# Shaping a minibinder for a cyanobacterial DUF4189 protein

The target is a DUF4189 domain-containing protein from Cyanobacteriota, or possibly one domain of it. Its binding site combines strands, which offer backbone groups and aromatic rings, with helices bearing amide, acidic and tyrosine side chains.

Target sequence: MFLSRFLTHWTSHFIFLGIFPLLSSGPVLAQNYFGAISYSPKTGTYGYSYDYSNQQAAINIAQNQCNQRSNGTGDCESLVWFSNACGSLAVASNGSYGSGWGENPDLAEYYAIDTCSDYGGYDCAVLETVCTSGTSF

Starting minibinder, 89 residues: DAEERERREKIENLAKSLTANADGEVDEERADRLLRIRAEIVGISEDRADELVERAIEAVREYLASDDPEADFERFVDRLVELFDELAQ

Folding the sequences together gives this model.
């Protein structure tokens, strides 16, 4: 008995006017994936990050990981950041090191070795290579 | 050509290294070191390297202050390429 009066009143005009469209979602933003590498020359330990939503977040995570793993020597250096790409760290027996980035792991490693060699390394070898999502290879 | 592309890629690698700072500020001592090594490799004299370092650090500082770093990064790399080209004459 009471239900029929509410249904008639409720359905009259609210739903049928198409006023309800229509909050379209905002513009679709492309999502970038960020990574970074930090290195402690005194300890030979390193930190890295990948798939963070922004550059500074990726850098801070890699640095924090390096600081934790080096037990607070205070010499962790932020070496490189990259987005939708790969980063690499190379080291040499004389203590020289370098970083690089590339759109695939082979390029990142090439530039890391090249940088390590430019800084005086003769036997530069890759220590770590990290790629984000959104990297094609 | 492949040699010119590789040269730009080396400067782009340097740009990524110069802007990798946990404080969000330029590390001027590290920037000075990295810039002078690259300058020596490409044959920029020590006097011109002083100018390169000053102008490149200013470019790094402007990039780090950007509201849209992804949109501005390519322009920053272009500026570094132009600086190296100008001072390596």
């Amino acid at each position: 008995m009471f239900l029929s009066r509410f249904l008639t009143h409720w359905t009259s005009h609210f739903i049928f006017l198409g006023i309800f469209p229509l909050l379209s979602s905002g513009p679709v933003l492309a999502q970038n994936y960020f990574g970074a590498i930090s290195y402690s020359p005194k300890t030979g330990t390193y930190g890295y990050s990948y798939d963070y939503s922004n550059q500074q977040a990726a850098i801070n995570i890699a640095q924090n990981q390096c600081n934790q793993r080096s037990n607070g020597t205070g010499d962790c250096e932020s070496l490189v950041w990259f987005s939708n790409a790969c980063g690499s760290l190379a080291v040499a027996s004389n203590g020289s090191y370098g970083s690089g980035w590339g759109e695939n792991p082979d390029l990142a490693e090439y530039y890391a070795i090249d940088t390590c060699s430019d800084y005086g390394g003769y036997d530069c070898a890759v220590l770590e290579t990290v790629c984000t999502s959104g990297t094609s290879f | 050509d492949a040699e010119e592309r590789e040269r730009r890629e080396k400067i782009e690698n340097l740009a990524k290294s110069l802007t990798a700072n946990a404080d969000g500020e330029v590390d001027e001592e590290r920037a000075d070191r990295l810039l002078r090594i690259r300058a020596e490799i490409v044959g920029i004299s020590e006097d011109r390297a002083d100018e390169l370092v000053e102008r490149a650090i200013e470019a790094v500082r402007e990039y780090l202050a950007s509201d849209d770093p992804e949109a501005d990064f390519e322009r920053f790399v272009d500026r570094l390429v132009e600086l190296f080209d100008e001072l390596a004459q």

All structures and changes in binding described here are computed, and none has been checked by experiment. Each mutant is built on the current lead, the best design up to that point, and compared with it. Mutations are always in the binder.

## Helix 1, the adjoining loop and helix 2

What does N to Q at position 13, in helix 1, do to the starting design?

Prediction: Computed binding goes up sharply, and this mutant becomes the current lead. Like asparagine, glutamine hydrogen-bonds to the backbone of target W101 and rests against W101 and Y111, though it leaves G100. Binder K10 gains a salt bridge with target D118, while binder E6 loses target Y110 and binder E9 stops packing against Y111. The longer amide may let the helix sit more favorably while keeping the backbone bond.

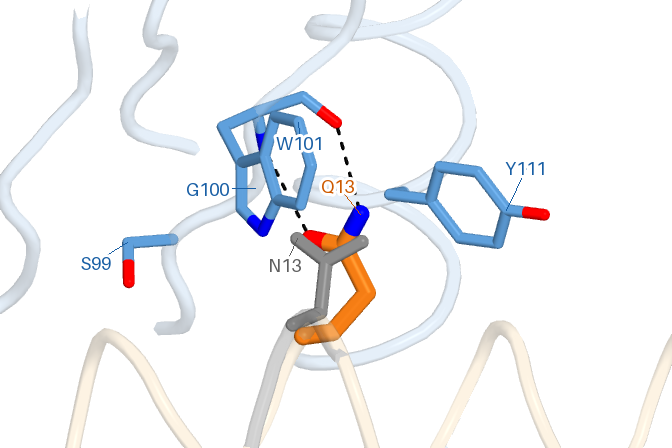
N to Q at position 13, with the old side chain gray, the new one orange, and target S99, G100, W101 and Y111 blue. In every panel, a dashed line is a polar contact in that particular model; the description keeps to bonds found in a majority of the models.

How does N to Q at position 21, in the loop after helix 1, fare?

Prediction: The mutant is a better predicted binder and is carried forward. Either residue bonds to target Q56 through its backbone. Nearby, binder A22 loses its backbone hydrogen bond to Q56 and binder D23 gains one to target N60, so the benefit may come from a rearranged loop.

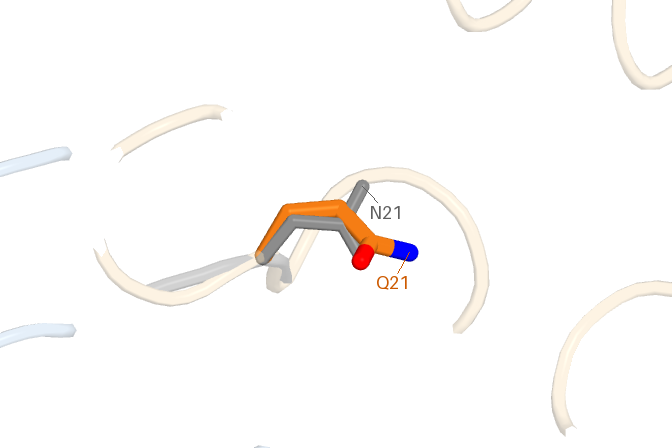
N to Q at position 21, with no target residue near enough to be drawn.

What follows from combining Q to L at position 13 with two helix 2 mutations, R to Q at position 30 and I to L at position 41?

Prediction: Computed binding goes down steeply, and no reliable complex emerges. Leucine cannot make the side-chain hydrogen bond to target W101, and glutamine lacks the charge that pairs binder R30 with target E77. Binder I41 lies against target D118 in the current lead. Any of these changes could contribute.

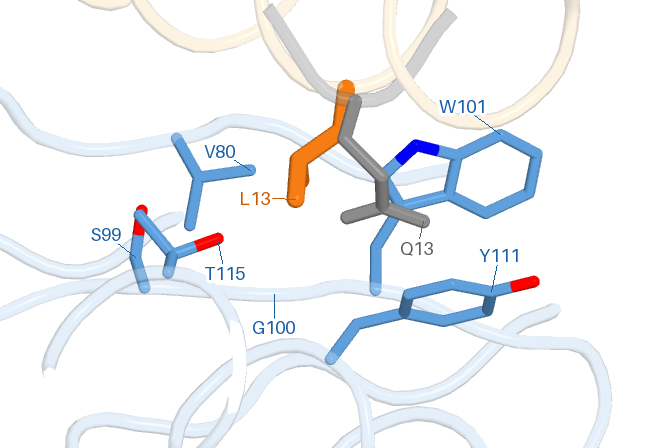
Q to L at position 13, overlaid on the earlier pose near target V80, W101, Y111 and T115.

What is the effect of K to H at position 16, in helix 1?

Prediction: The mutation is predicted to diminish binding greatly and is not kept. Lysine lies against target W81 and W101, whereas the histidine mutant cannot be placed with confidence. In this setting, a short ring may be a poor substitute for a long, flexible chain.

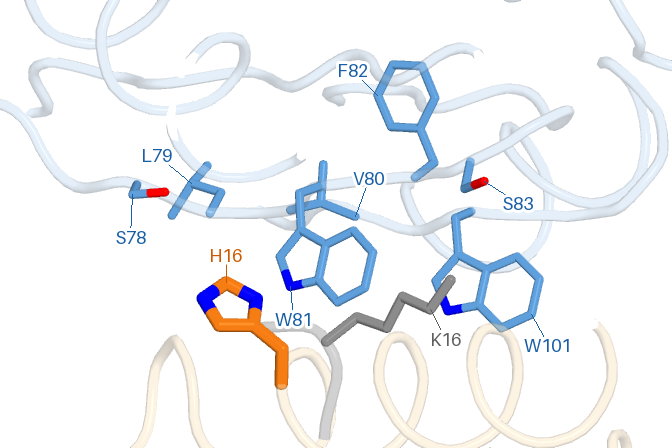
K to H at position 16, beside target V80, W81, F82 and W101.

What if K to H at position 16 comes with Q to T at position 21 and, in helix 2, L to Q at position 34?

Prediction: This mutant is superior by the score and becomes the current lead. Binder H16 nestles against target W81 and W101 and hydrogen-bonds to the W81 backbone through both its side chain and its own backbone. Binder T21 keeps the backbone bond to target Q56, and binder Q34 meets target Y119 as leucine does.

Elsewhere, binder E12 reaches W101 and binder A22 regains Q56, while binder K10, D23 and R30 lose their respective bonds to target D118, N60 and E77. Since histidine alone fares badly, its fit appears to depend on one or both accompanying mutations.

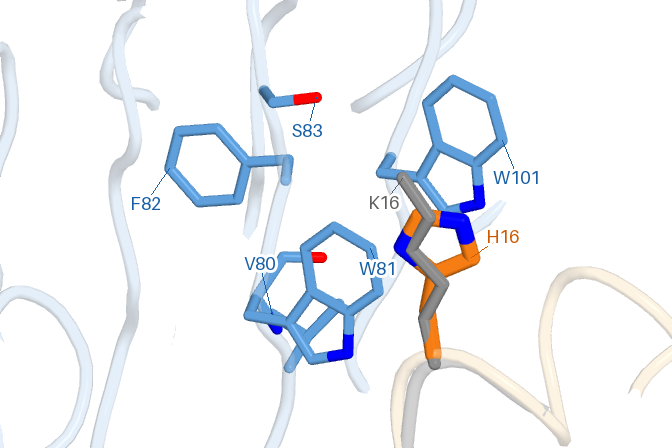
K to H at position 16, with target V80, W81, F82, S83 and W101.

## Around target N32, W81, W101 and D118

How does the charge reversal E to K at position 70, in helix 4, turn out?

Prediction: Computed binding is essentially unchanged, and the current lead stays. Glutamate hydrogen-bonds to target N32 and leans on F34, while lysine only grazes N32. Binder A22 also loses its bond to target Q56. The glutamate's contacts seem to contribute little.

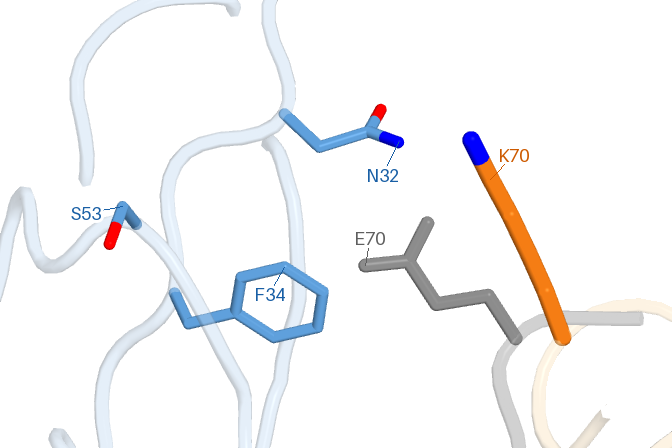
E to K at position 70, near target N32, F34 and S53.

What about T to S at position 19, at the end of helix 1?

Prediction: The two designs are about level by the score, so threonine remains. Both residues hydrogen-bond to target W81, suggesting that threonine's extra methyl group adds little.

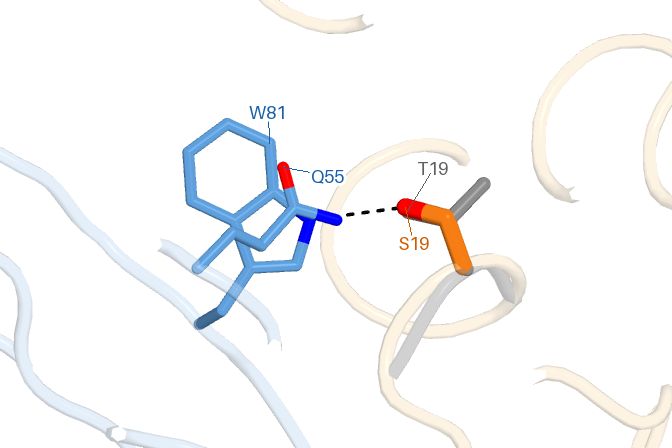
T to S at position 19, with target Q55 and W81.

What does Q to M at position 13 do?

Prediction: It gives a far poorer predicted binder. Methionine still lies against target W101 and Y111 and adds G100, but the hydrogen bond to the W101 backbone disappears. Taken with the asparagine result, this suggests that the position needs both a hydrogen-bonding amide and glutamine's reach.

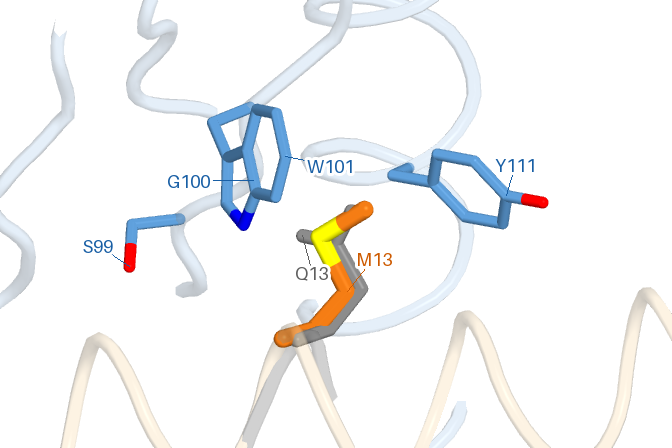
Q to M at position 13, among target S99, G100, W101 and Y111.

How does the design respond to I to K at position 41?

Prediction: Computed binding holds about steady, and the mutation is not adopted. Lysine keeps isoleucine's contact with target D118 and adds a salt bridge to it. Binder I37 also reaches D118, while binder R30 comes away from target E77. The new charge pair may only repay the cost of shedding water.

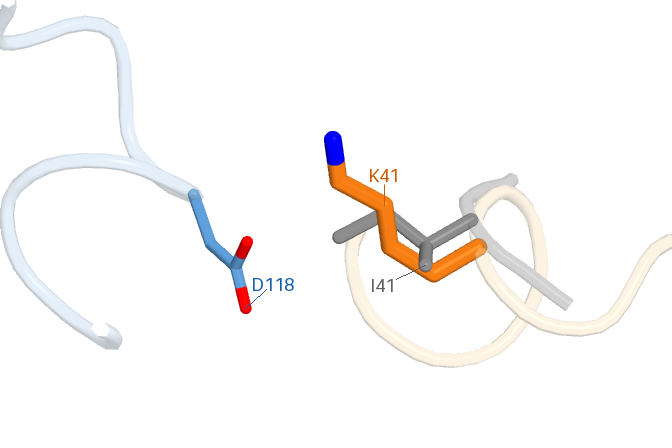
I to K at position 41, beside target D118.

## The loop and its neighboring helices

What comes of A to W at position 22, in the loop?

Prediction: The mutant is inferior by the score. Alanine touches target Q63 and bonds to Q56 through its backbone. Tryptophan spreads over target N60 and Q63 but lacks the Q56 bond. That bond is also lost with E to K at position 70 at no clear cost, so the ring's bulk may be the larger problem.

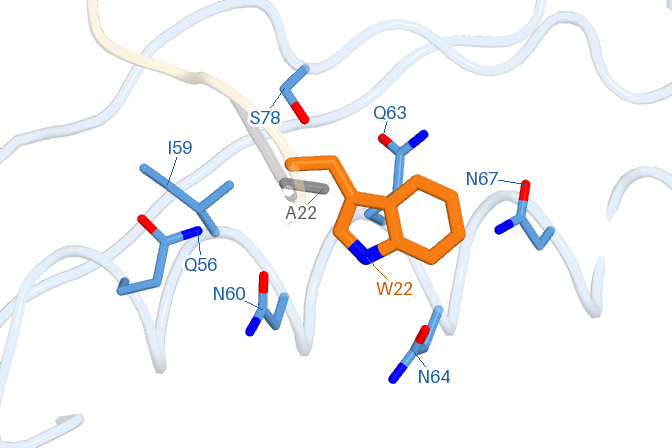
A to W at position 22, near target Q56, I59, N60 and Q63.

What happens with Q to P at position 13 and S to T at position 17, both in helix 1, plus F to K at position 73 in helix 4?

Prediction: Together they are predicted to diminish binding severely, leaving no trustworthy pose. In the current lead, binder Q13 and S17 bond to the backbones of target W101 and L79, and binder F73 sits against target W81. Proline lacks the side-chain amide and can distort a helix, threonine adds a branch, and lysine replaces a ring with a charge. Their separate effects are unresolved.

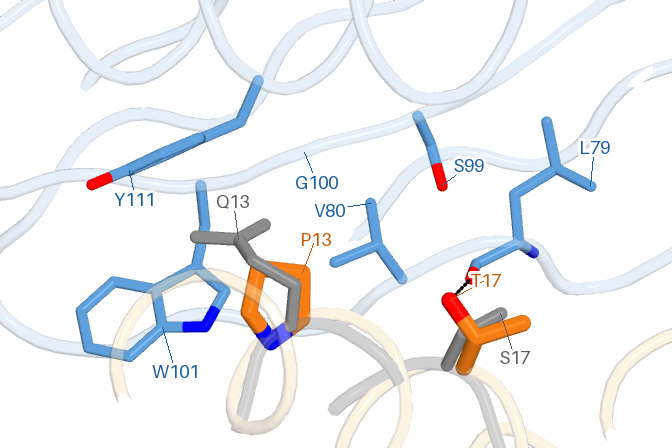
Q to P at position 13 and S to T at position 17, with target L79, V80, W101 and Y111.

How do T to S at position 21, A to V at position 22 and Q to M at position 34 work together?

Prediction: Computed binding goes down a long way. The old residues engage target Q56, Q63 and Y119, but none of the replacements holds a lasting contact. Binder E12 also leaves target W101, and binder R38 loses its salt bridge with target D118. Such scattered losses suggest a general loosening that cannot be assigned to one mutation.

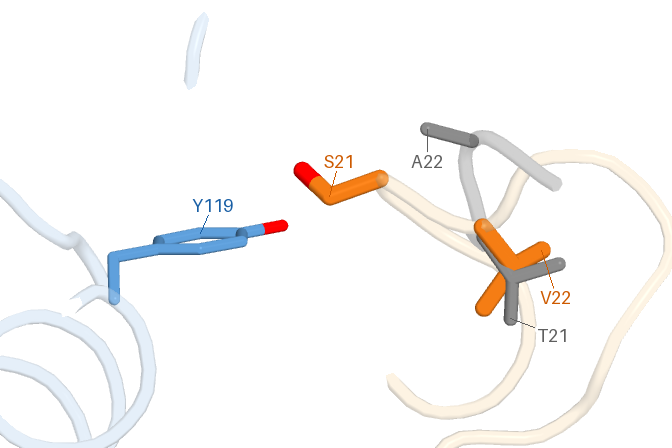
A to V at position 22 and T to S at position 21, with the old binder overlaid on the new pose and target Y119 drawn.

What results from A to N at position 22, R to I at position 38 in helix 2, and E to K at position 70?

Prediction: This is a much poorer predicted binder, with no dependable placement. Isoleucine cannot reproduce the arginine's salt bridge to target D118, and asparagine enlarges the residue facing target Q63. The position 70 mutation is neutral alone, which points toward the other two or the combination.

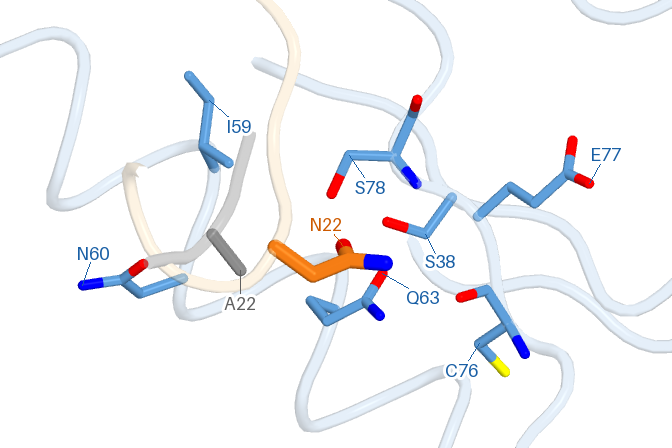
A to N at position 22, overlaid on the earlier pose near target I59, N60, Q63 and S78.

## Along helix 1 and across the other helices

What is the outcome of K to E at position 10, in helix 1?

Prediction: The mutant is far inferior by the score, and its position on the target is uncertain. Lysine forms a salt bridge with target D114. Glutamate would remove that attraction and probably be repelled by D114 and nearby D118.

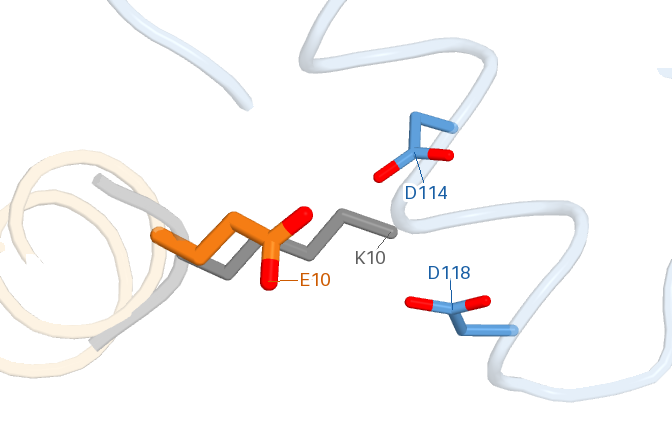
K to E at position 10, overlaid on the earlier pose beside target D114 and D118.

How does L to Y at position 14, one helical turn along, compare?

Prediction: Computed binding goes down heavily. Leucine only brushes target Y119, and the mutant yields no reliable pose, so the contacts do not explain the drop. The larger ring might crowd the interface or disturb the binder's own packing.

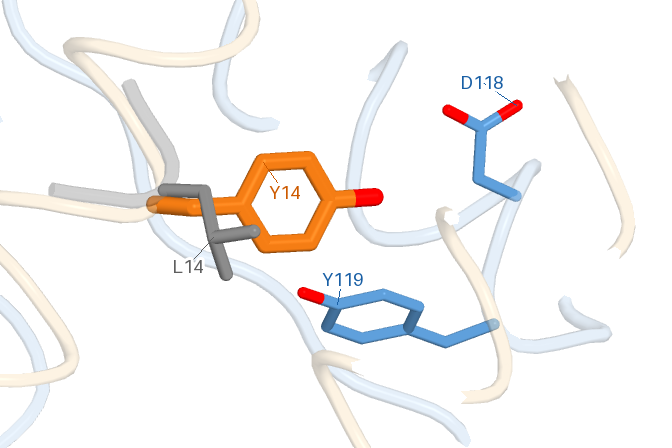
L to Y at position 14, overlaid on the earlier pose near target D118 and Y119.

What does E to F at position 70 bring?

Prediction: The mutant is a comparable predicted binder and is not carried forward. Phenylalanine gives up the hydrogen bond to target N32 and lies across N32, F34, W81 and S83. With acidic, basic and aromatic residues all faring alike, this position appears permissive.

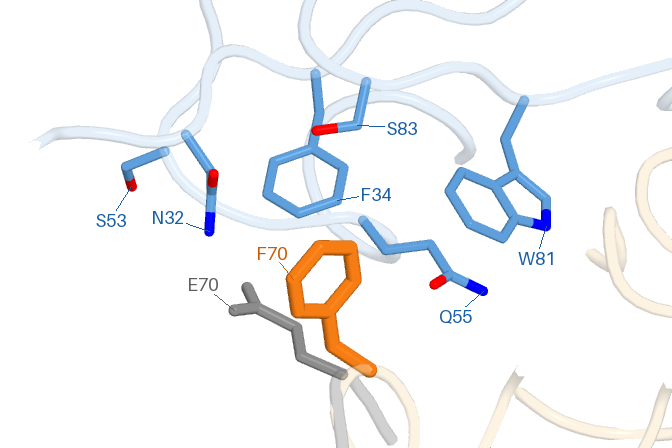
E to F at position 70, among target N32, F34, W81 and S83.

What is the joint effect of E to R at position 9 in helix 1, R to A at position 33 in helix 2, and Y to L at position 63 in helix 3?

Prediction: Computed binding stays much the same, and the current lead stands. Position 9 trades a hydrogen bond to target Y111 for packing against it. Position 33 loses its salt bridge to target E77 and hydrogen bond to Y97, and position 63 loses its bond to target Q55.

Binder E6 gains a hydrogen bond to Y111 and the backbone of binder H16 gains one to target W81, while binder E12 leaves target W101 and binder E70 stops bonding to target N32. The lost contacts may be dispensable, or the gains may offset them.

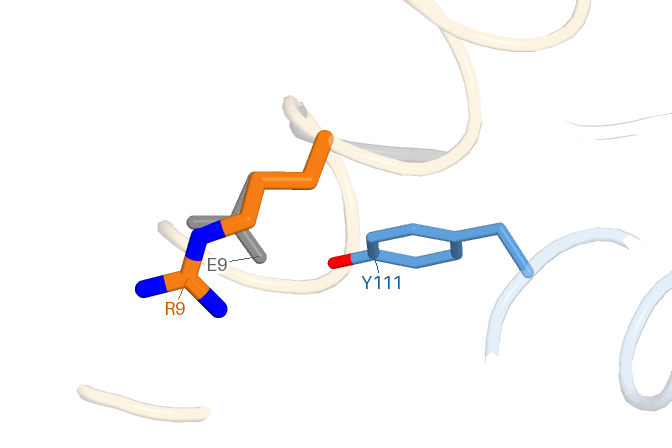
E to R at position 9, beside target Y111.

How does K to T at position 10 affect the design?

Prediction: It is predicted to diminish binding sharply. Threonine forms no stable contact in place of the salt bridge to target D114. The binder shifts, and its R38 and E70 lose their bonds to target D118 and N32. Because neutral and acidic replacements both fare badly, lysine's positive charge and reach seem important in themselves.

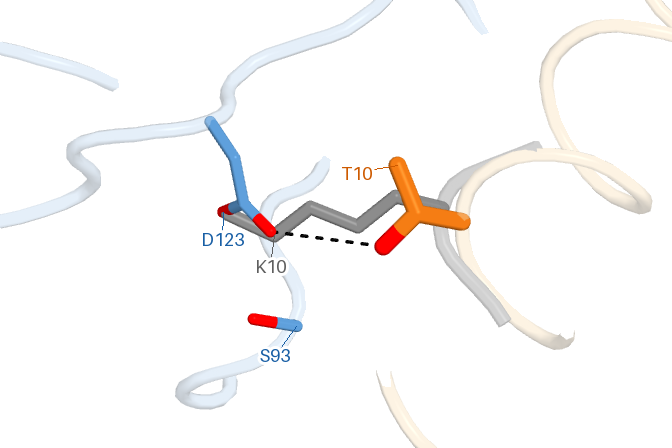
K to T at position 10, with the old binder overlaid on the new pose and target S93 and D123 drawn.

## The whole interface

The best design overall carries N to Q at position 13, K to H at position 16, N to T at position 21 and L to Q at position 34. It is a far better predicted binder than the start, and its interface is modeled with confidence.

Final sequence: DAEERERREKIEQLAHSLTATADGEVDEERADRQLRIRAEIVGISEDRADELVERAIEAVREYLASDDPEADFERFVDRLVELFDELAQ

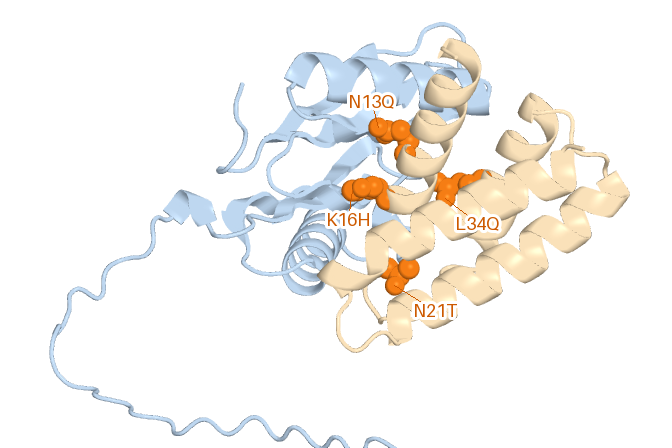
The final complex, with the target pale blue, the binder pale orange, and side chains that differ from the start as orange spheres.

The predictions favor a binder helix that hydrogen-bonds to the target's strand backbone at L79, W81 and W101 while covering the nearby aromatic rings. Glutamine is the best residue tried at binder position 13. Histidine at position 16 is favored only in the mutant that also has threonine at 21 and glutamine at 34.

Opposite target D114, the predictions favor lysine at binder position 10. Arginine at 38, facing target D118, may help similarly, although no mutant isolates it. An added charge at 41 brings no clear gain, position 19 accepts either small hydroxyl residue, and position 70 tolerates varied chemistry.

In the binder, the models favor keeping alanine at 22 and leucine at 14. They argue against large rings at those two positions, a nonpolar residue at 13, and loss of the positive charge at 10.